The surface that the binder covered on chloroplastic protein THYLAKOID ASSEMBLY 8 was a stretch of helices and loops, with leucines and isoleucines set among polar and charged side chains.

Target sequence: MALSLSQTRPPSLSHSHTLSVIVPKRTFVSIRCGPRDNRGPLLKGRILSTEAIQSIQSLKRAHRTGVSLSLTLRPLRRLIKSDLISVLRELLRQDYCTLAVHVLSTLRTEYPPLDLVLYADIVNALTRNKEFDEIDRLIGEIDGIDQRSDDKALAKLIRAVVGAERRESVVRVYTLMRESGWGSESWEADEYVAEVLSKGLLRLGEPDLASQVSLKSSILKP

The binder was a 91-residue, four-helix miniprotein that began as: GRGGDESDEDRREREERRRRRERLEGMTQAEQIQNSIEYVERQIRREEDEEEKAFLRFLMAMQEAHQRKYNGENPAAYERLQAQLQEILSQ

Predicted complex (target, then binder):
């Protein structure tokens, strides 16, 4: 089944018959945070702004037609962070993983530091599409992981890379954590992160590293 | 390093985007709908590809229907256009 925009006339508003002949309520409400539905239409329970909607369609068309993606990517820099995240997640939902990686690059430039949950979302999408080498490339591009990282986001990333069975990438994530002091006084080892990491390392054939992780989380000094 | 690569021009653009973001976040619903209409109008004027123009005209019609719904008129038109958008975006 195909939808063709060329066969769709712009919807006409000239012959609107309103069912609102019954007392329309007119309120001028000054609200500091607007209603949830005033950002734009819903798409599978997700509110997308007009700018995000246009960006998704423009990126998909550039991808489909092979025209320069850079001209379509430049306007993304004008989006607010929540719009960029919405574009990223919608592209991942539609399995446009290459486009989603480009949007992540824009987020990295415009809104550092990035939440590791975004990396986890992309890894999960790449896994569904069996793009395992691309997972390793993505993880290899992470500059650093330090104590500013949310532990839940970090655990999610580790679970995603372990689930994809990317042993070397799990080891790299742990290496980045260690280089920033994970498991020391400066960055205490979160119990859940340690559990996910040690189980993953063990399953993927790194028992010495798994033991190392367990020791870092089990050292409780009186 | 990446810190050394940012020019004064890039910093000014980043500051402008931050101010624009703050303005958008402070808008009422009516202002947001009107801002979206104006945004789409600008995009239509700049766009040369007829397929993209057709999509932008669809977005314009949807935002105009959103404005009418906000003013208490014909919510069914907006709901129909939202359903069409969902189909378009799913392809």
């Amino acid at each position: 089944m195909a939808l063709s925009l060329s066969q769709t006339r712009p919807p006409s508003l000239s012959h609107s018959h309103t069912l609102s002949v019954i007392v329309p309520k007119r309120t001028f409400v000054s609200i500091r945070c607007g209603p949830r539905d005033n950002r734009g239409p819903l798409l599978k329970g997700r509110i997308l702004s007009t700018e995000a909607i246009q960006s998704i369609q423009s990126l998909k068309r550039a991808h489909r037609t092979g025209v320069s993606l850079s001209l379509t990517l430049r306007p993304l820099r004008r989006l607010i962070k929540s719009d960029l995240i919405s574009v990223l997640r919608e592209l991942l939902r539609q399995d446009y993983c290459t486009l989603a990686v480009h949007v992540l690059s824009t987020l990295r430039t415009e809104y550092p530091p990035l939440d590791l949950v975004l990396y986890a979302d992309i890894v999960n999408a790449l896994t569904r599409n069996k793009e395992f080498d691309e997972i390793d490339r993505l993880i290899g591009e992470i500059d650093g992981i330090d104590q500013r990282s949310d532990d839940k986001a970090l655990a999610k990333l580790i679970r995603a890379v372990v689930g994809a069975e990317r042993r070397e990438s799990v080891v790299r994530v742990y290496t980045l954590m260690r280089e920033s002091g994970w498991g020391s006084e400066s960055w205490e080892a979160d119990e859940y992160v340690a559990e996910v990491l040690s189980k993953g390392l063990l399953r993927l054939g790194e028992p010495d590293l798994a033991s190392q992780v367990s020791l870092k989380s089990s050292i409780l000094k009186p | 390093g990446r810190g050394g690569d940012e020019s004064d021009e890039d910093r000014r653009e980043r500051e402008e985007r931050r101010r624009r973001r703050e303005r958008l976040e402070g808008m009422t619903q009516a202002e947001q709908i009107q801002n979206s209409i104006e945004y789409v109008e600008r995009q239509i004027r700049r766009e040369e590809d007829e397929e993209e123009k057709a999509f932008l005209r669809f977005l314009m019609a949807m935002q105009e229907a959103h404005q009418r719904k906000y003013n208490g008129e014909n919510p069914a038109a907006y709901e129909r256009l939202q359903a069409q958008l969902q189909e378009i975006l799913s392809q």

All structures and binding outcomes here came from computation, and none was measured. Each design was made from the best one so far, the baseline, and compared with it.

Glu52→Asp was predicted to be unfavorable for binding. From binder helix 3, the glutamate had formed a hydrogen bond with target Ser58 and a salt bridge with Arg61. Aspartate kept the charge but may have lacked the reach, although the variant could not be placed reliably on the target.

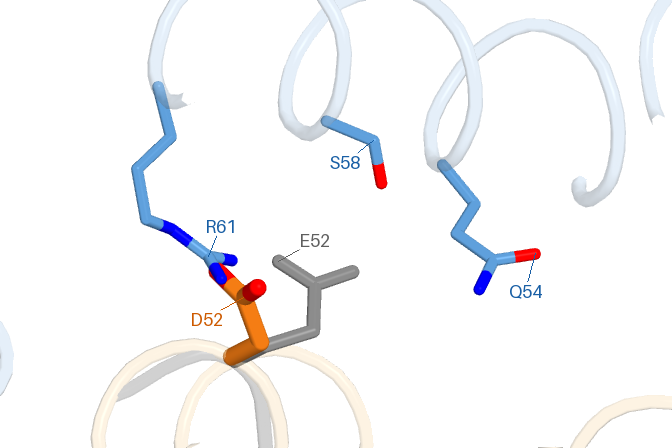
Glu52→Asp overlaid on the baseline pose, with the old side chain gray, the new one orange, and target Gln54, Ser58 and Arg61 blue. The close-ups each come from a single predicted structure, whose polar contacts are dashed; some don't hold up in repeat predictions, and the text doesn't count them.

Per the model, Leu89→Tyr probably impaired recognition of the target. This helix 4 leucine had nestled against target Leu43 and Ile53, with backbone hydrogen bonds to Lys60 and Gln94. No trustworthy complex emerged, perhaps because tyrosine was too bulky there.

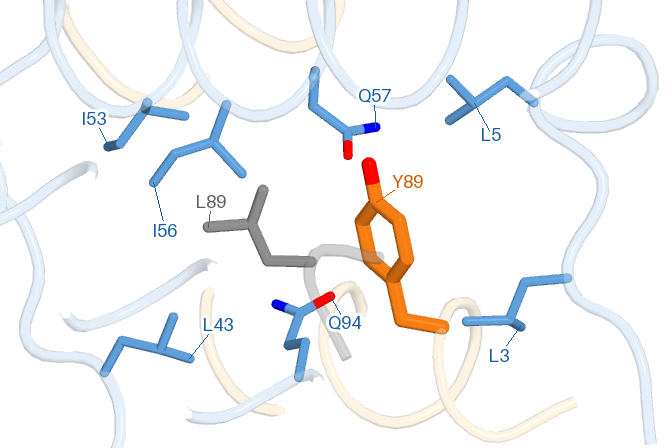
Leu89→Tyr overlaid on the baseline pose, near target Leu43, Ile53 and Gln94.

For Gln29→Arg, binding was expected to be weaker than the baseline's. The helix 2 glutamine had rested against target Asn38. A longer, positive side chain may have been unwelcome near target Arg39, but the variant's placement was too uncertain to tell.

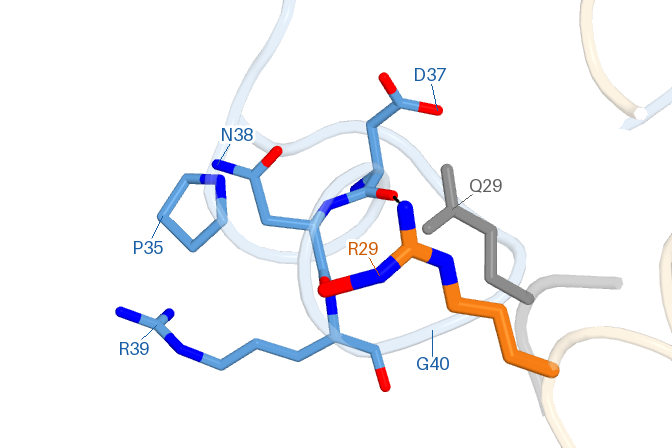
Gln29→Arg beside target Asp37, Asn38 and Arg39.

The Ala61→Gly variant's predicted affinity decreased. The alanine had made no lasting contact with the target and the variant had no dependable pose, so contacts offered no explanation. Glycine's flexibility may have destabilized binder helix 3.

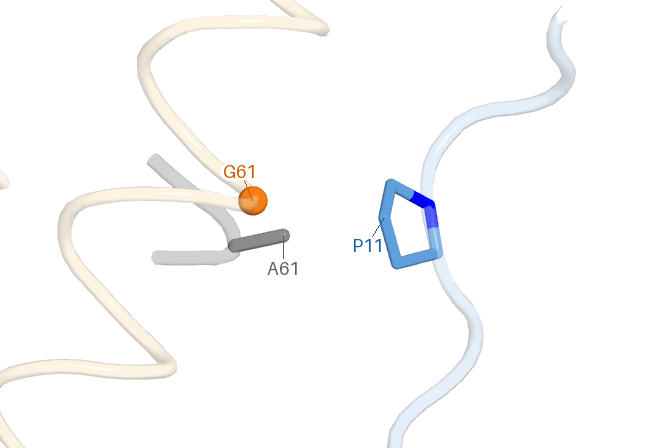
Ala61→Gly overlaid on the baseline pose, with target Pro11.

Gln86→Tyr was computed to be neutral for binding. In helix 4, tyrosine preserved the packing against target Leu43 but gave up a hydrogen bond to the Leu42 backbone. The binder shifted, gaining and losing contacts elsewhere, and the starting design remained the baseline.

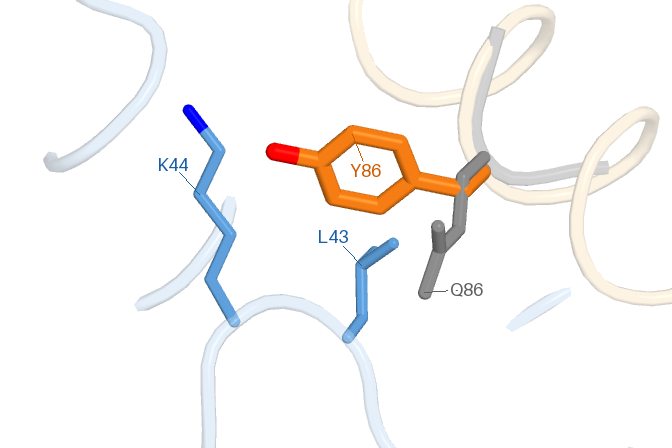
Gln86→Tyr near target Leu43 and Lys44, with the old binder overlaid on the new pose.

According to the model, Arg17→Met/Leu81→Val probably hindered recognition. In helix 1, Arg17 had lain against target Arg77 and Arg78 despite their like charge, hydrogen-bonding to the Arg77 backbone and pairing with Glu110. Binder Leu81, in helix 4, had no consistent partner. The variant lacked a reliable pose, and neither mutation could be blamed alone.

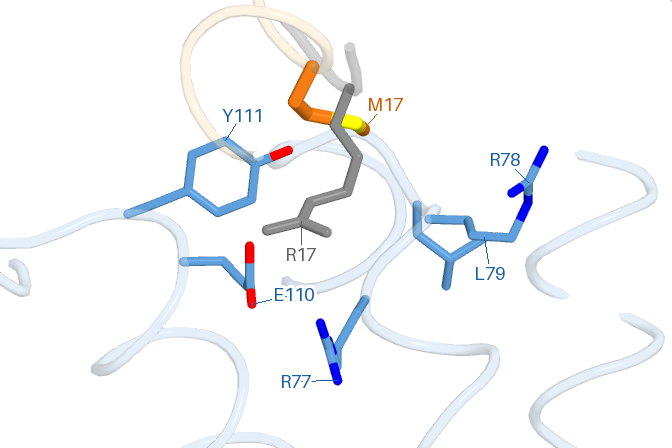
Arg17→Met overlaid on the baseline pose, near target Arg77, Arg78 and Glu110.

With Leu56→Met, the expectation was weaker binding than the baseline's. The helix 3 leucine had leaned on target Gln54. Its branched shape may have fitted better than flexible methionine, though no credible complex was available to confirm this.

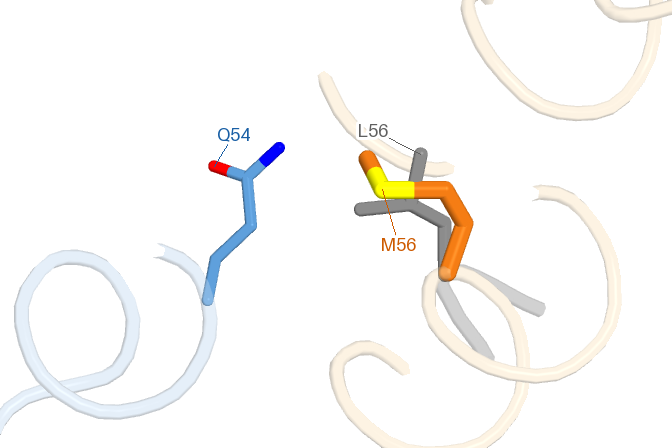
Leu56→Met overlaid on the baseline pose, beside target Gln54.

The Val40→Ala variant's predicted affinity increased greatly, making it the new baseline. Both side chains only grazed target Thr50 from helix 2, but the binder settled differently. Binder Ser36 gained backbone-mediated hydrogen bonds with Thr50, and binder Tyr39 packed against that threonine. The smaller side chain plausibly let the helix sit closer, outweighing losses that included the salt bridge from binder Asp49 to target Arg61 and the hydrogen bond from binder Glu52 to target Ser58.

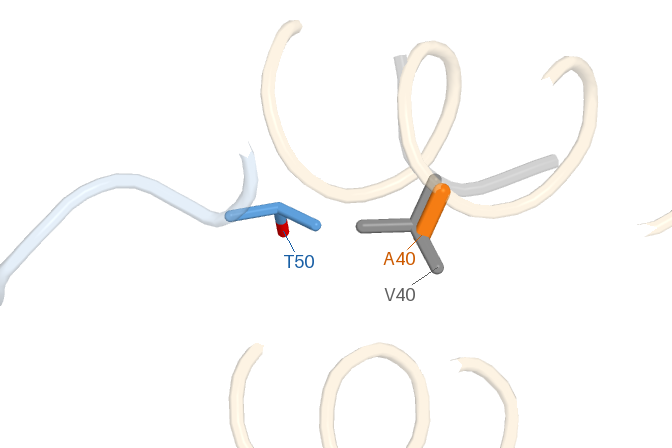
Val40→Ala beside target Thr50, with the old binder overlaid on the new pose.

Met62→Tyr/His66→Ala was predicted to favor binding, and both mutations were carried forward. These helix 3 positions stayed against target Ile47, and the tyrosine also reached Ile53. As the pose adjusted, binder Ile33 met target Ile47 and binder Leu89 met target Ile56. Fuller coverage of this hydrophobic patch was a likely reason, with the credit belonging to the pair.

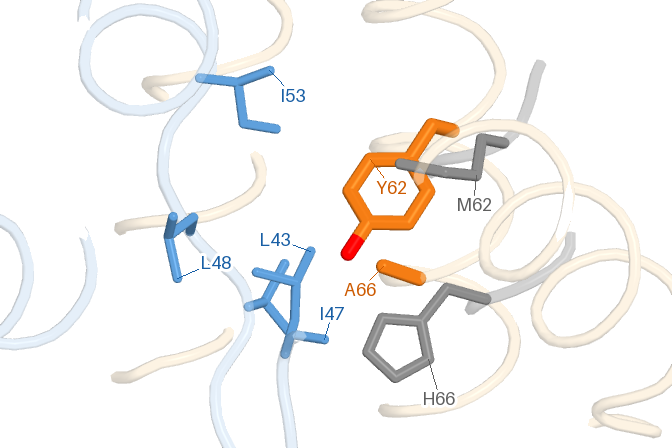
Met62→Tyr/His66→Ala among target Leu43, Ile47, Leu48 and Ile53.

Per the model, Tyr62→Leu probably left recognition intact. Leucine still touched target Ile47 but no longer Ile53, suggesting that an aromatic ring was dispensable with binder Ala66 present. The baseline kept tyrosine.

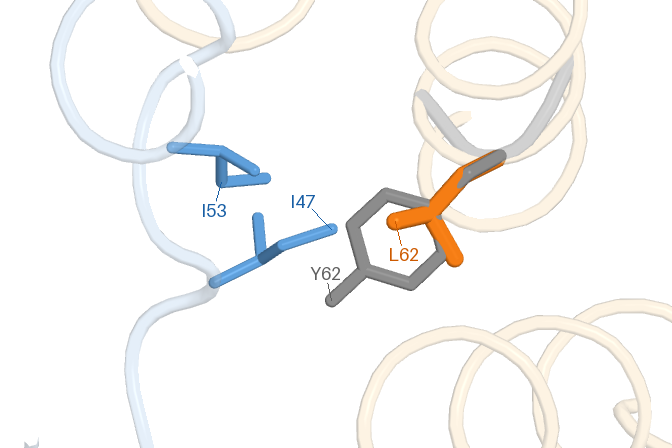
Tyr62→Leu near target Ile47 and Ile53, with the old binder overlaid on the new pose.

For Glu13→Leu/Arg21→Lys, expected binding was on par with the baseline's. In helix 1, Glu13 had only brushed target Arg74, and leucine found no regular partner. Lysine preserved Arg21's salt bridge to target Glu110, hydrogen-bonded to Tyr111 and the Arg77 backbone, and lay against Arg78 and Ile80. The added contacts brought no net gain, and neither mutation was kept.

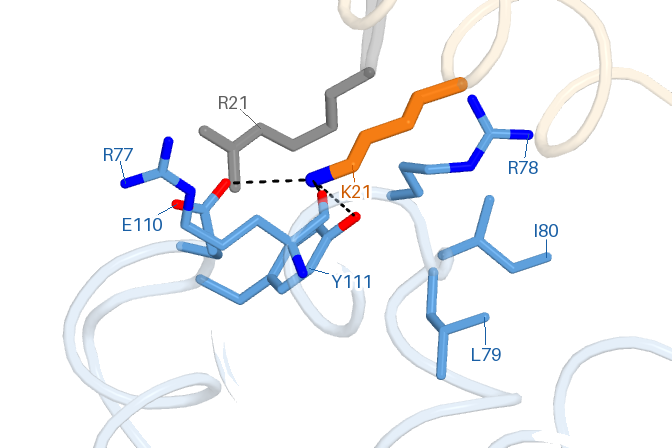
Arg21→Lys among target Arg77, Arg78, Ile80, Glu110 and Tyr111.

The Gln91→Ile variant's computed affinity was maintained. The binder's last residue merely skimmed target Lys60 and Arg64 in either form, which probably left isoleucine little surface to bury. Glutamine stayed.

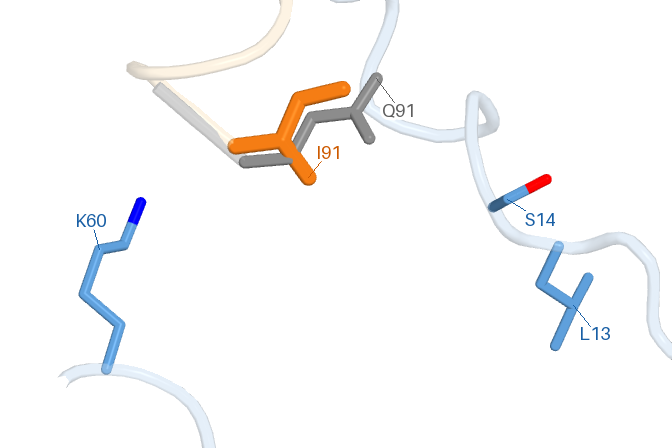
Gln91→Ile with target Leu13, Ser14 and Lys60.

Arg17→Asp was favorable for predicted binding and entered the baseline. Arginine had paired with target Glu110 at the cost of holding a positive charge beside target Arg77, whereas aspartate formed a salt bridge with Arg77. In the shifted pose, binder Asp10 paired with target Arg74, and binder Arg14 took over Glu110, although it too sat near Arg77. Better charge matching along helix 1 probably helped, and the uncharged methionine tried earlier could not have made aspartate's salt bridge.

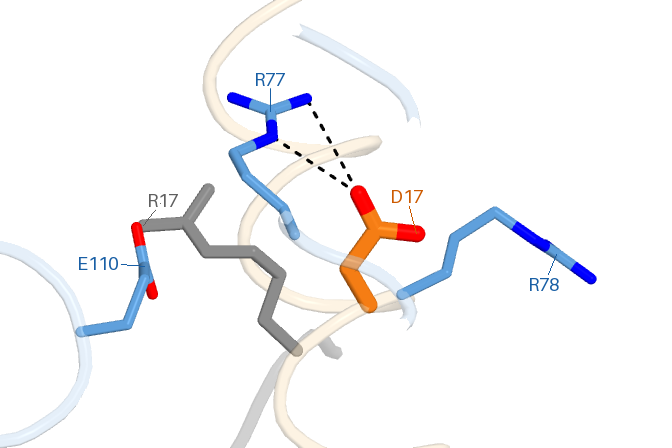
Arg17→Asp beside target Arg77, Arg78 and Glu110.

In the model, Gln82→Lys probably preserved recognition. This helix 4 position exchanged packing against target Leu43 for a hydrogen bond to the Lys44 backbone. The trade was apparently even, and the baseline was unchanged.

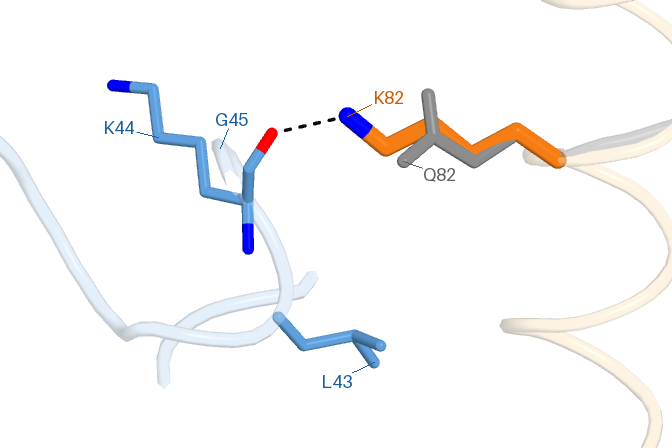
Gln82→Lys near target Leu43, Lys44 and Gly45, with the old binder overlaid on the new pose.

For Ser90→Arg, binding was expected to be about the same as the baseline's. The helix 4 serine had hydrogen-bonded to target Arg93, while arginine put a like charge next to it. These contacts did not explain the absence of a penalty. Serine was retained.

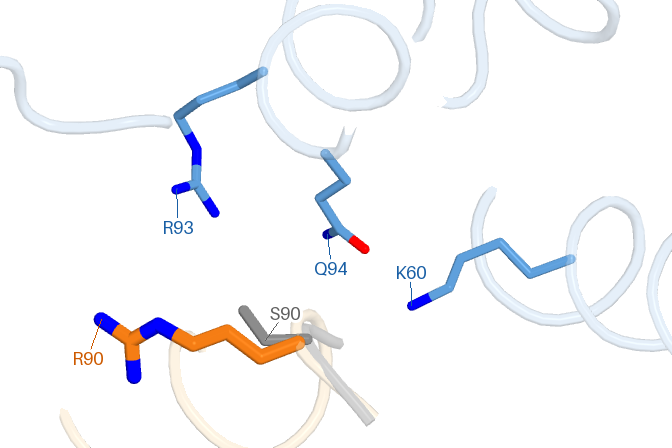
Ser90→Arg near target Lys60, Arg93 and Gln94, with the old binder overlaid on the new pose.

The best design carried Arg17→Asp/Val40→Ala/Met62→Tyr/His66→Ala. Its interface was modelled with confidence, and it was predicted to bind far better than the start.

Final sequence: GRGGDESDEDRREREEDRRRRERLEGMTQAEQIQNSIEYAERQIRREEDEEEKAFLRFLMAYQEAAQRKYNGENPAAYERLQAQLQEILSQ

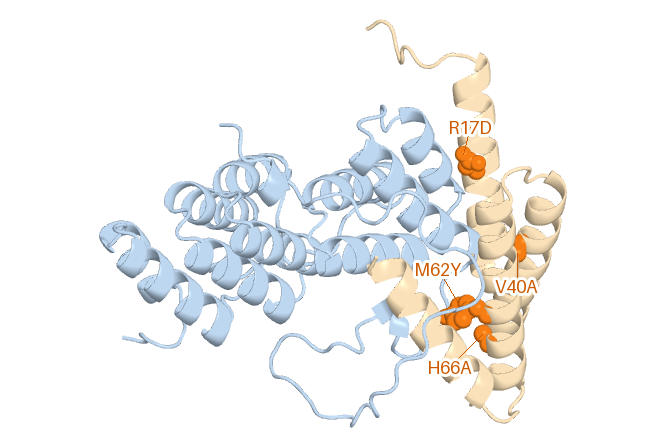
The final complex, with the target pale blue, the binder pale orange and side chains differing from the start as orange spheres.

At the center of the site, the predictions favored a small side chain at binder position 40, with binder Ser36 and Tyr39 engaging target Thr50. Around it they favored hydrophobic packing: leucines at binder positions 56 and 89, and tyrosine or leucine at 62 together with alanine at 66, facing the patch around target Ile47 and Ile53.

Among the charges, they favored aspartate at binder position 17 for target Arg77 and glutamate at 52 for target Arg61, while either arginine or lysine at 21 served target Glu110. Binder positions 82, 86, 90 and 91 each tolerated the one replacement tried. The predicted choices to avoid, all tested in the starting background, were valine at 40, aspartate at 52, tyrosine at 89, methionine at 56, arginine at 29 and glycine at 61.